# Fitting an antibody to ClpS, replacement by replacement

A tryptophan sits on a helix of ClpS, the ATP-dependent Clp protease adapter protein, offering its broad ring to an approaching binder. The binder here was an antibody Fv, made of heavy chain (HC) and light chain (LC) variable domains.

Target sequence: MSEPDHEHSGGTSVAEPVVAPKAVPKTRKQADESTETKRQPPYNVVILNDEEHTFDYVIELLCKLFRHPLATAKELTWRIHLSGRAVVYTTHKELAELKRDQVLAYGPDHRMSVSKGPLGCYIEPAPGG

Starting antibody: VH: QVQLQESGPGLVKPSETLSLTCTVSGFISSTSQFHWVRQAPGKGLEWLGVITGSGYTKYNTPFTSRLTISVDTSKNQFSLKLSSVTAADTAVYYCARQKNNAFAHWGQGTLVTVSS VL: EIVLTQSPDFQSVTPKEKVTITCRASQSIRSALHWYQQKPDQSPKLLIKHASTLASGIPSRFSGSGSGTDFTLTINSLEAEDAATYYCQQTYDDPLTFGQGTKLEIK

A model of the two together, with the target as the first chain:
């Protein structure tokens, strides 16, 4: 066991949530042409802090539901805990809604007896799509 | 209701390690967040780092090689060690508890002077 | 790193007048800005959290406003006990940072 802490430089390597507009594969040529002016912007999935969910709960959630690497999940967890909220994922609206619902269904933190439900989560349009 | 008190030596020699303890009244939960902040004489406030009750830490970048923050929940204490100190590390050191994202509770502060 | 710039650095004010202190962030921090009061030889005391929410036990003559990059602390009808240095702090992103401070004196 050569090093007790592998987190010392993780703060500078925190991956930003992807805000760039996603290229959407065109699977329906007709629909794309008729609805391009009505396309929605990307959406941010935002997780809210509270004092009823541990770091381990939030890290697990971010890895499992959003497939974030461990280092990214740790940095996002710090943002949530320090700032009270963080954007943890950015995607098109329908997937963002699904991810929000998955967070709201993740349940209480069984490590804490005071935890009665999931973390708060909402979606919002991302700026600069 | 929460009270914090810093303790430790007020004088430290250059190149040695500054060591401080913050004693917390009441229970330290695994989600509690405790910070070290310092203030050089006549200067502003500088954030050093944070620890959770479960032991997760984050350090301000200039301090990552010199700073260790630790917690002992059985004693309701968390501590700071800052190695290889210089005169630039002379400051009042505060511990603080973050609640609802703001630092709602602060210790009274302890002056540490680095002098040969 | 998010830099917070306060204005003014120093202000001498007559009691019962209105005081305005500003804090400008180098990038948007939404409403993750907090205000502290520090009297000489004392620790900071939380005044305003989340830009505009008055902390418990703080007199209503203190108020905060703003979002994004521009924030204001207002003291209506200044009292002699309000002589202090005031700091803004952001918790939007690490490292957590403070403004340089604004010192208020009473004439």

Every structure and binding outcome below is a prediction, with no experimental measurement behind it. Antibody residues carry an HC or LC label and are numbered sequentially along each chain; unlabeled residues belong to ClpS. Each design was made from the template, meaning the best design so far.

## Design 1: L to M at LC position 96

LC L96, in CDR-L3, rested against L82. Were the binder to take on methionine here, the predicted result would be a loss of binding. Methionine still met L82, so its more flexible chain may simply have fitted less snugly. Leucine stayed.

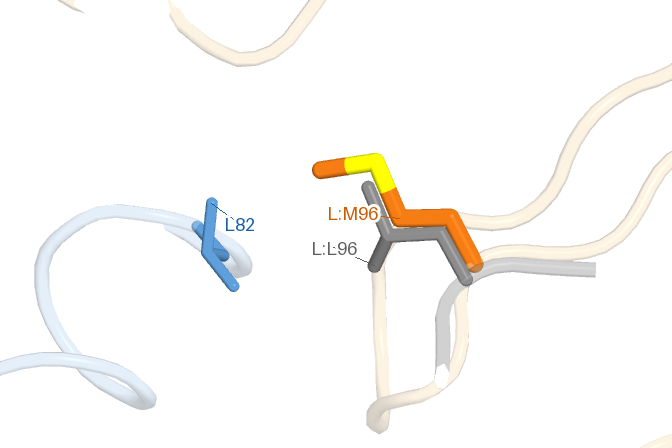
L to M at LC position 96, with the old side chain in gray, the new one in orange and target L82 in blue. Throughout, dashed lines are the polar contacts of just the one model drawn; a bond that most other predictions lack is treated as absent in the text.

## Design 2: H to D at HC position 35, K to F at HC position 58

HC H35 in CDR-H1 grazed L82, while HC K58 in CDR-H2 lay against W78. With both replacements, predicted binding weakened sharply, and neither was kept. No reliable bound arrangement emerged, leaving no contacts to show which was responsible.

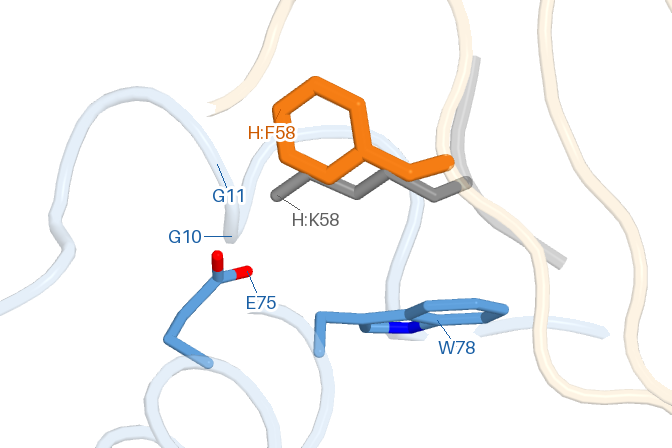
K to F at HC position 58, overlaid on the earlier pose near target E75 and W78.

## Design 3: T to S at LC position 91

LC T91 in CDR-L3 hydrogen-bonded to S83 through its own backbone. Carrying serine, the binder was predicted to bind like the template, which stayed in place. The bond survived, presumably because it did not need threonine's methyl group.

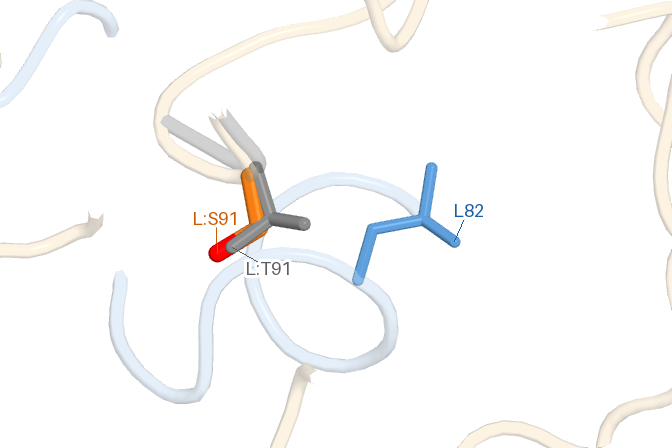
T to S at LC position 91 near target L82, with the old binder overlaid on the new pose.

## Design 4: Q to K at HC position 33

HC Q33 in CDR-H1 touched H81 and hydrogen-bonded to its backbone. Lysine here was expected to leave affinity about intact, and was not adopted. It kept the contact but lost the bond, while HC Q98 switched its hydrogen bond from the backbone of L82 to that of H81, perhaps compensating.

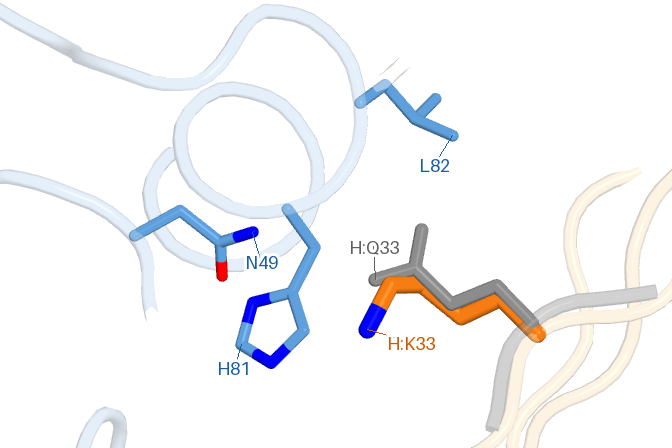
Q to K at HC position 33, with target N49, H81 and L82.

## Design 5: K to V at HC position 58

This replacement changed only HC K58, the lysine alongside W78. With valine in place, the binder plausibly bound far worse, as modelled, and the template stood. The complex had no dependable pose. A short, branched side chain probably could not cover the ring as lysine's long stem did.

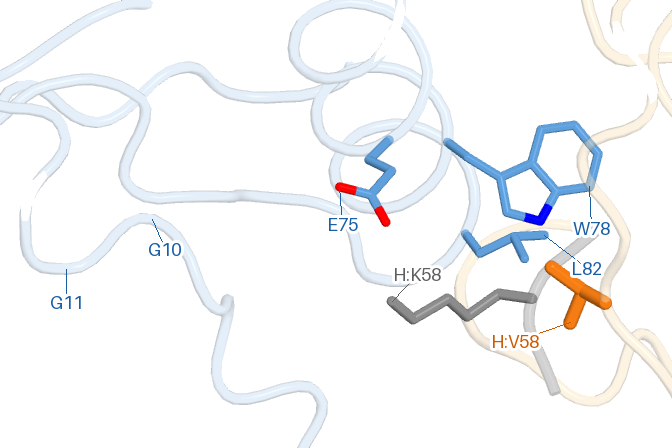
K to V at HC position 58, with target E75, W78 and L82.

## Design 6: T to L at LC position 91

Leucine replaced LC T91, whose backbone bonded to S83. Were the binder to adopt it, the computed result would be weaker binding, so threonine remained. Leucine preserved the bond and reached L82, and HC Q98 gained a bond to the H81 backbone. These added contacts did not explain the decline.

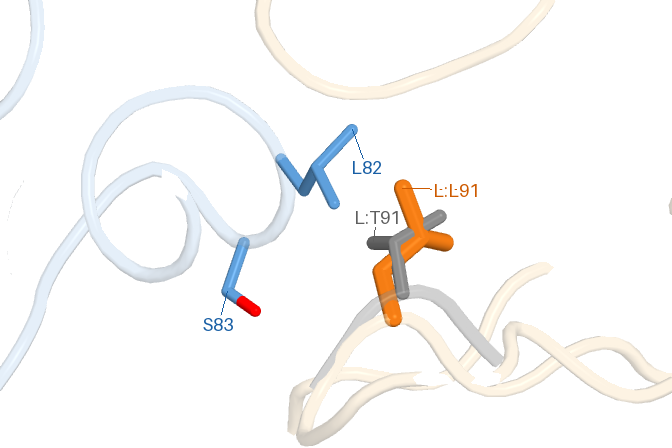
T to L at LC position 91, with target L82 and S83.

## Design 7: R to G at LC position 30, D to N at LC position 94

LC R30 in CDR-L1 formed a salt bridge with E124 and leaned on R85, despite their shared positive charge. LC D94 in CDR-L3 brushed L82. With both replaced, modelled binding weakened, and the pair was dropped.

Glycine made no lasting contact, LC N94 only skimmed E75, W78 and L82, and LC D93 now sat near the similarly negative E75. Either the lost salt bridge or the new repulsion could have contributed.

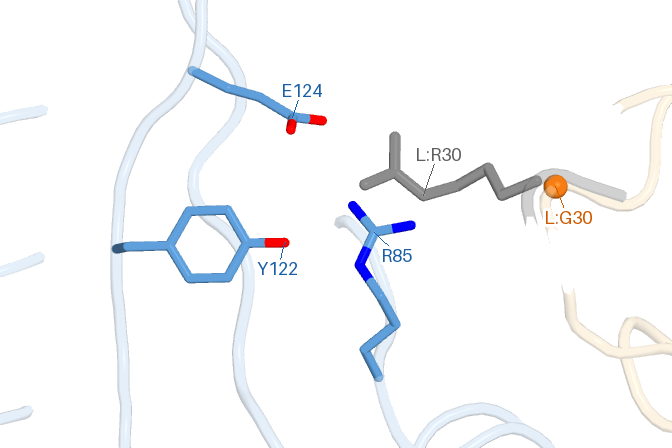
R to G at LC position 30, with target R85, Y122 and E124.

## Design 8: K to R at HC position 58

Arginine replaced HC K58 beside W78, retaining the positive charge. Carrying it, the binder was predicted to bind worse than the template, so lysine stayed. Arginine still lay against W78 and even added a salt bridge to E75. The contacts left the loss unexplained, though its bulkier tip may have been harder to accommodate.

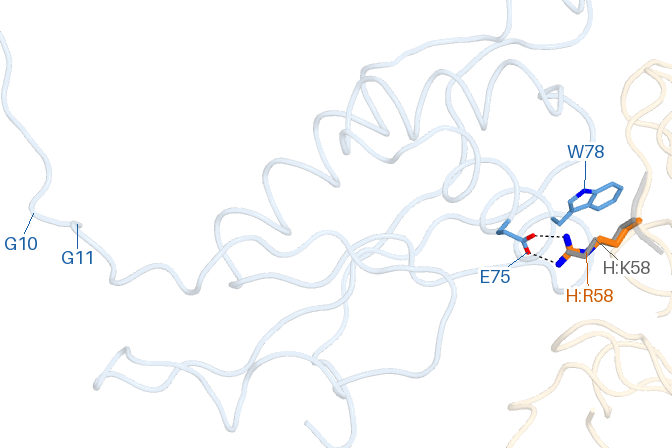
K to R at HC position 58, with target E75 and W78.

## Design 9: Q to Y at HC position 33, R to P at LC position 30

HC Q33 bonded to the H81 backbone, and LC R30 met R85 and E124. Together, these replacements were expected to lower affinity, and they were set aside.

Tyrosine nestled against F55, W78 and H81, hydrogen-bonding to the histidine, while proline scarcely reached R85. CDR-H3 rearranged its contacts with E51, H81 and L82, and LC T91 and LC Y92 lost their backbone bonds to S83. Gains on the HC side may have come at the LC's expense.

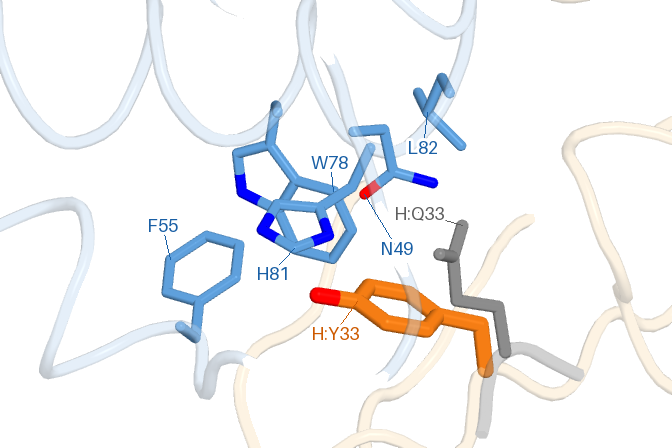
Q to Y at HC position 33, with target F55, W78 and H81.

## Design 10: K to T at HC position 58

Small, polar threonine replaced the lysine resting on W78. With it in place, the prediction pointed to far worse binding, and the template was retained. No trustworthy pose emerged. Threonine branches close to the backbone, like valine, reinforcing the idea that this position needed a long, slender side chain.

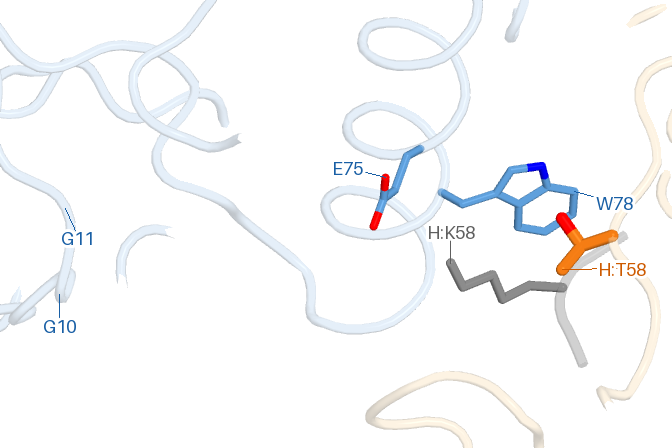
K to T at HC position 58, with target E75 and W78.

## Design 11: S to Q at HC position 54, A to N at LC position 32

Neither HC S54 in CDR-H2 nor LC A32 in CDR-L1 had a consistent contact with ClpS. Were the binder to take on both replacements, the predicted result would be an improvement in binding. This design became the template.

HC Q54 settled against T54 and D56, hydrogen-bonding to the backbones of F55 and D56 and to the D56 side chain. LC N32 bonded to the S83 backbone. The longer amide side chains apparently reached polar groups that their predecessors could not, although neither replacement was tested alone.

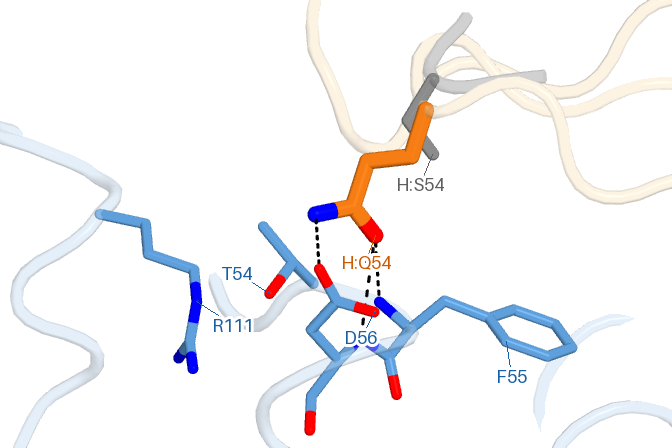
S to Q at HC position 54, with target T54, F55 and D56.

## Design 12: T to D at HC position 52

HC T52 in CDR-H2 sat against F55 and W78. Aspartate here was expected to raise affinity, and it was carried into the template.

Aspartate retained only the F55 contact, but other residues adjusted. The HC T57 backbone regained a bond to W78 seen in the starting antibody, HC Q33 moved its bond from the backbone of H81 to its side chain, and HC Q98 switched from the L82 backbone to that of H81. The benefit may therefore have been indirect, through better seating of the loops.

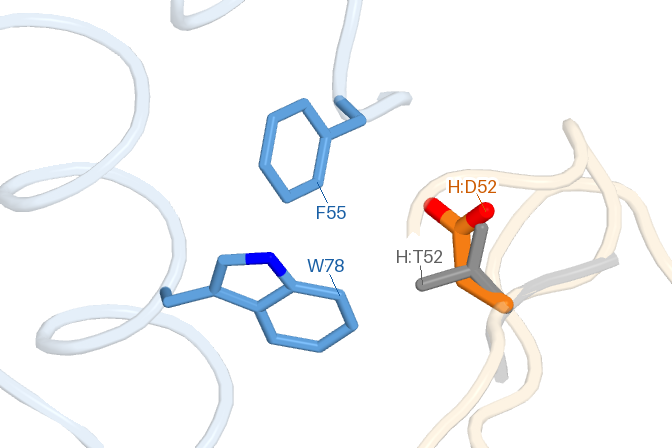
T to D at HC position 52, with target F55 and W78.

## Design 13: Y to L at HC position 56, T to V at LC position 91

HC Y56 in CDR-H2 touched F55, D56, I59 and W78 and hydrogen-bonded to D56. LC T91 made its backbone bond to S83. With both replacements, computed binding fell steeply, and neither was kept. No convincing pose remained. Losing tyrosine's ring and hydroxyl was a plausible cause, but valine could have contributed too.

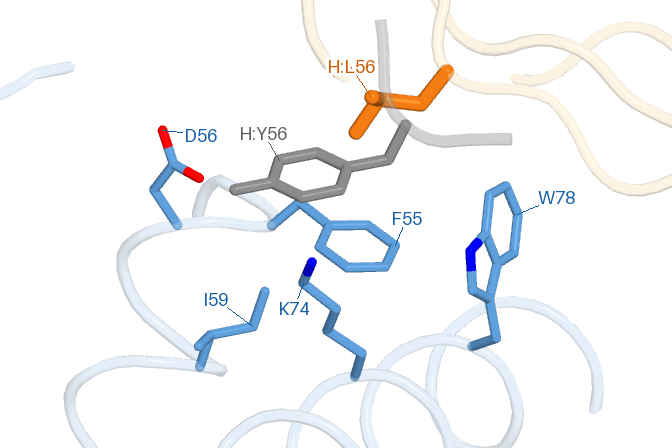
Y to L at HC position 56, with target F55, D56, I59 and W78.

## Design 14: D to N at LC position 94

In this template, LC D94 lay near the like-charged E75. Carrying neutral asparagine, the binder was predicted to bind much like the template, which stayed unchanged.

Asparagine lightly brushed W78 and L82, and HC V50 gained contact with L82. The repulsion had apparently cost little. This also hinted that glycine at LC position 30 drove the decline in design 7, although the templates differed.

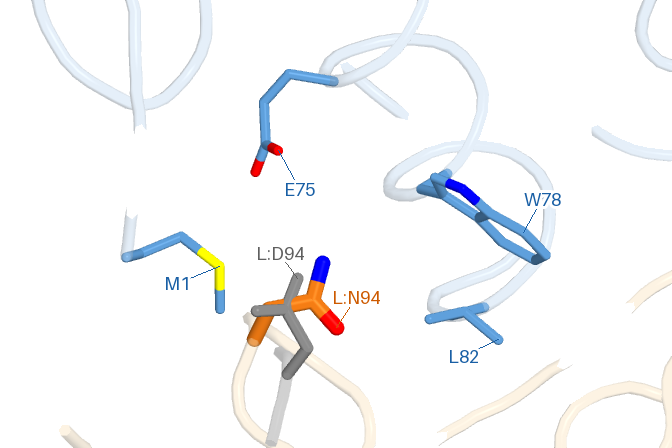
D to N at LC position 94, with target E75, W78 and L82.

## Design 15: N to Q at HC position 101, R to D at LC position 30

HC N101 in CDR-H3 touched L82 and bonded to the backbones of H81 and L82. LC R30 still leaned on R85, now without its salt bridge to E124. With both replacements in place, the binder plausibly bound about the same, as modelled, and neither was adopted.

Glutamine lay along L82, S83 and G84 without those backbone bonds, while aspartate hardly met R85. HC V50 gained contact with L82, and HC Q33 lost its bond to H81. Extra packing and reduced repulsion may have offset the missing hydrogen bonds.

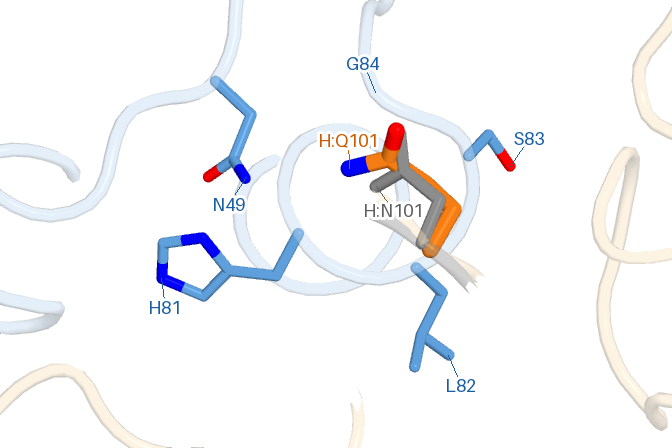
N to Q at HC position 101, with target H81, L82, S83 and G84.

## Design 16: I to L at HC position 51, D to I at LC position 94

HC I51 in CDR-H2 grazed W78, and LC D94 sat near E75. These replacements were expected to lower affinity greatly, and were discarded.

Leucine still only grazed W78. Isoleucine pressed against W78 and L82, while the HC T57 backbone lost its bond to W78. Either replacement might have disturbed the fit around the tryptophan.

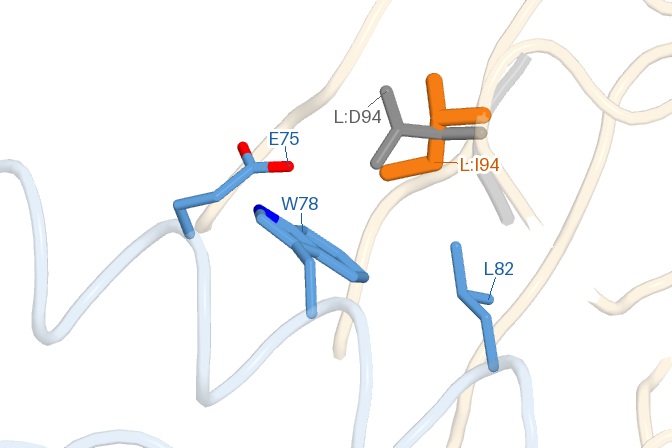
D to I at LC position 94, with target E75, W78 and L82.

## The resulting antibody

Design 12 was the best overall, with far better predicted binding than the start. It carried S to Q at HC position 54, A to N at LC position 32 and T to D at HC position 52.

Final antibody: VH: QVQLQESGPGLVKPSETLSLTCTVSGFISSTSQFHWVRQAPGKGLEWLGVIDGQGYTKYNTPFTSRLTISVDTSKNQFSLKLSSVTAADTAVYYCARQKNNAFAHWGQGTLVTVSS VL: EIVLTQSPDFQSVTPKEKVTITCRASQSIRSNLHWYQQKPDQSPKLLIKHASTLASGIPSRFSGSGSGTDFTLTINSLEAEDAATYYCQQTYDDPLTFGQGTKLEIK

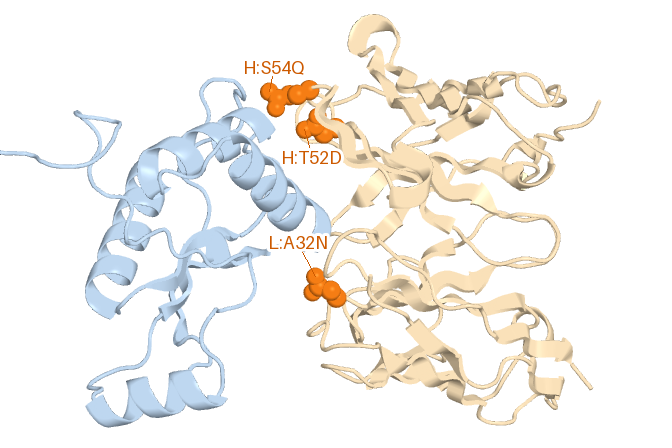
The final complex, with ClpS in pale blue, the antibody in pale orange and the side chains that differ from the start as orange spheres.

## What ClpS wants from a binder

The predictions favored a closely fitted CDR-H2 around F55 and W78: aspartate at HC position 52, aromatic HC Y56, a backbone bond from HC T57, and long, slender HC K58, which finally bridged to E75 as well. Even arginine fell short of that lysine, and short, branched residues fared far worse.

They also favored amides that reached the target's polar groups. HC Q54 and LC N32, introduced together, engaged the F55–D56 stretch and S83, while HC Q33, Q98 and N101 bonded around H81. Salt bridges from HC K99 to E51 and LC D93 to R79 persisted, though their value went untested.

Near L82 and S83, the preference was for leucine over methionine at LC position 96, and small threonine or serine at LC position 91. LC position 94 accepted aspartate or asparagine. The predictions argued against adding hydrophobic bulk merely to gain contact: designs with leucine at LC position 91, tyrosine at HC position 33 or isoleucine at LC position 94 all gained local packing yet lost predicted affinity, although the latter two also carried another replacement.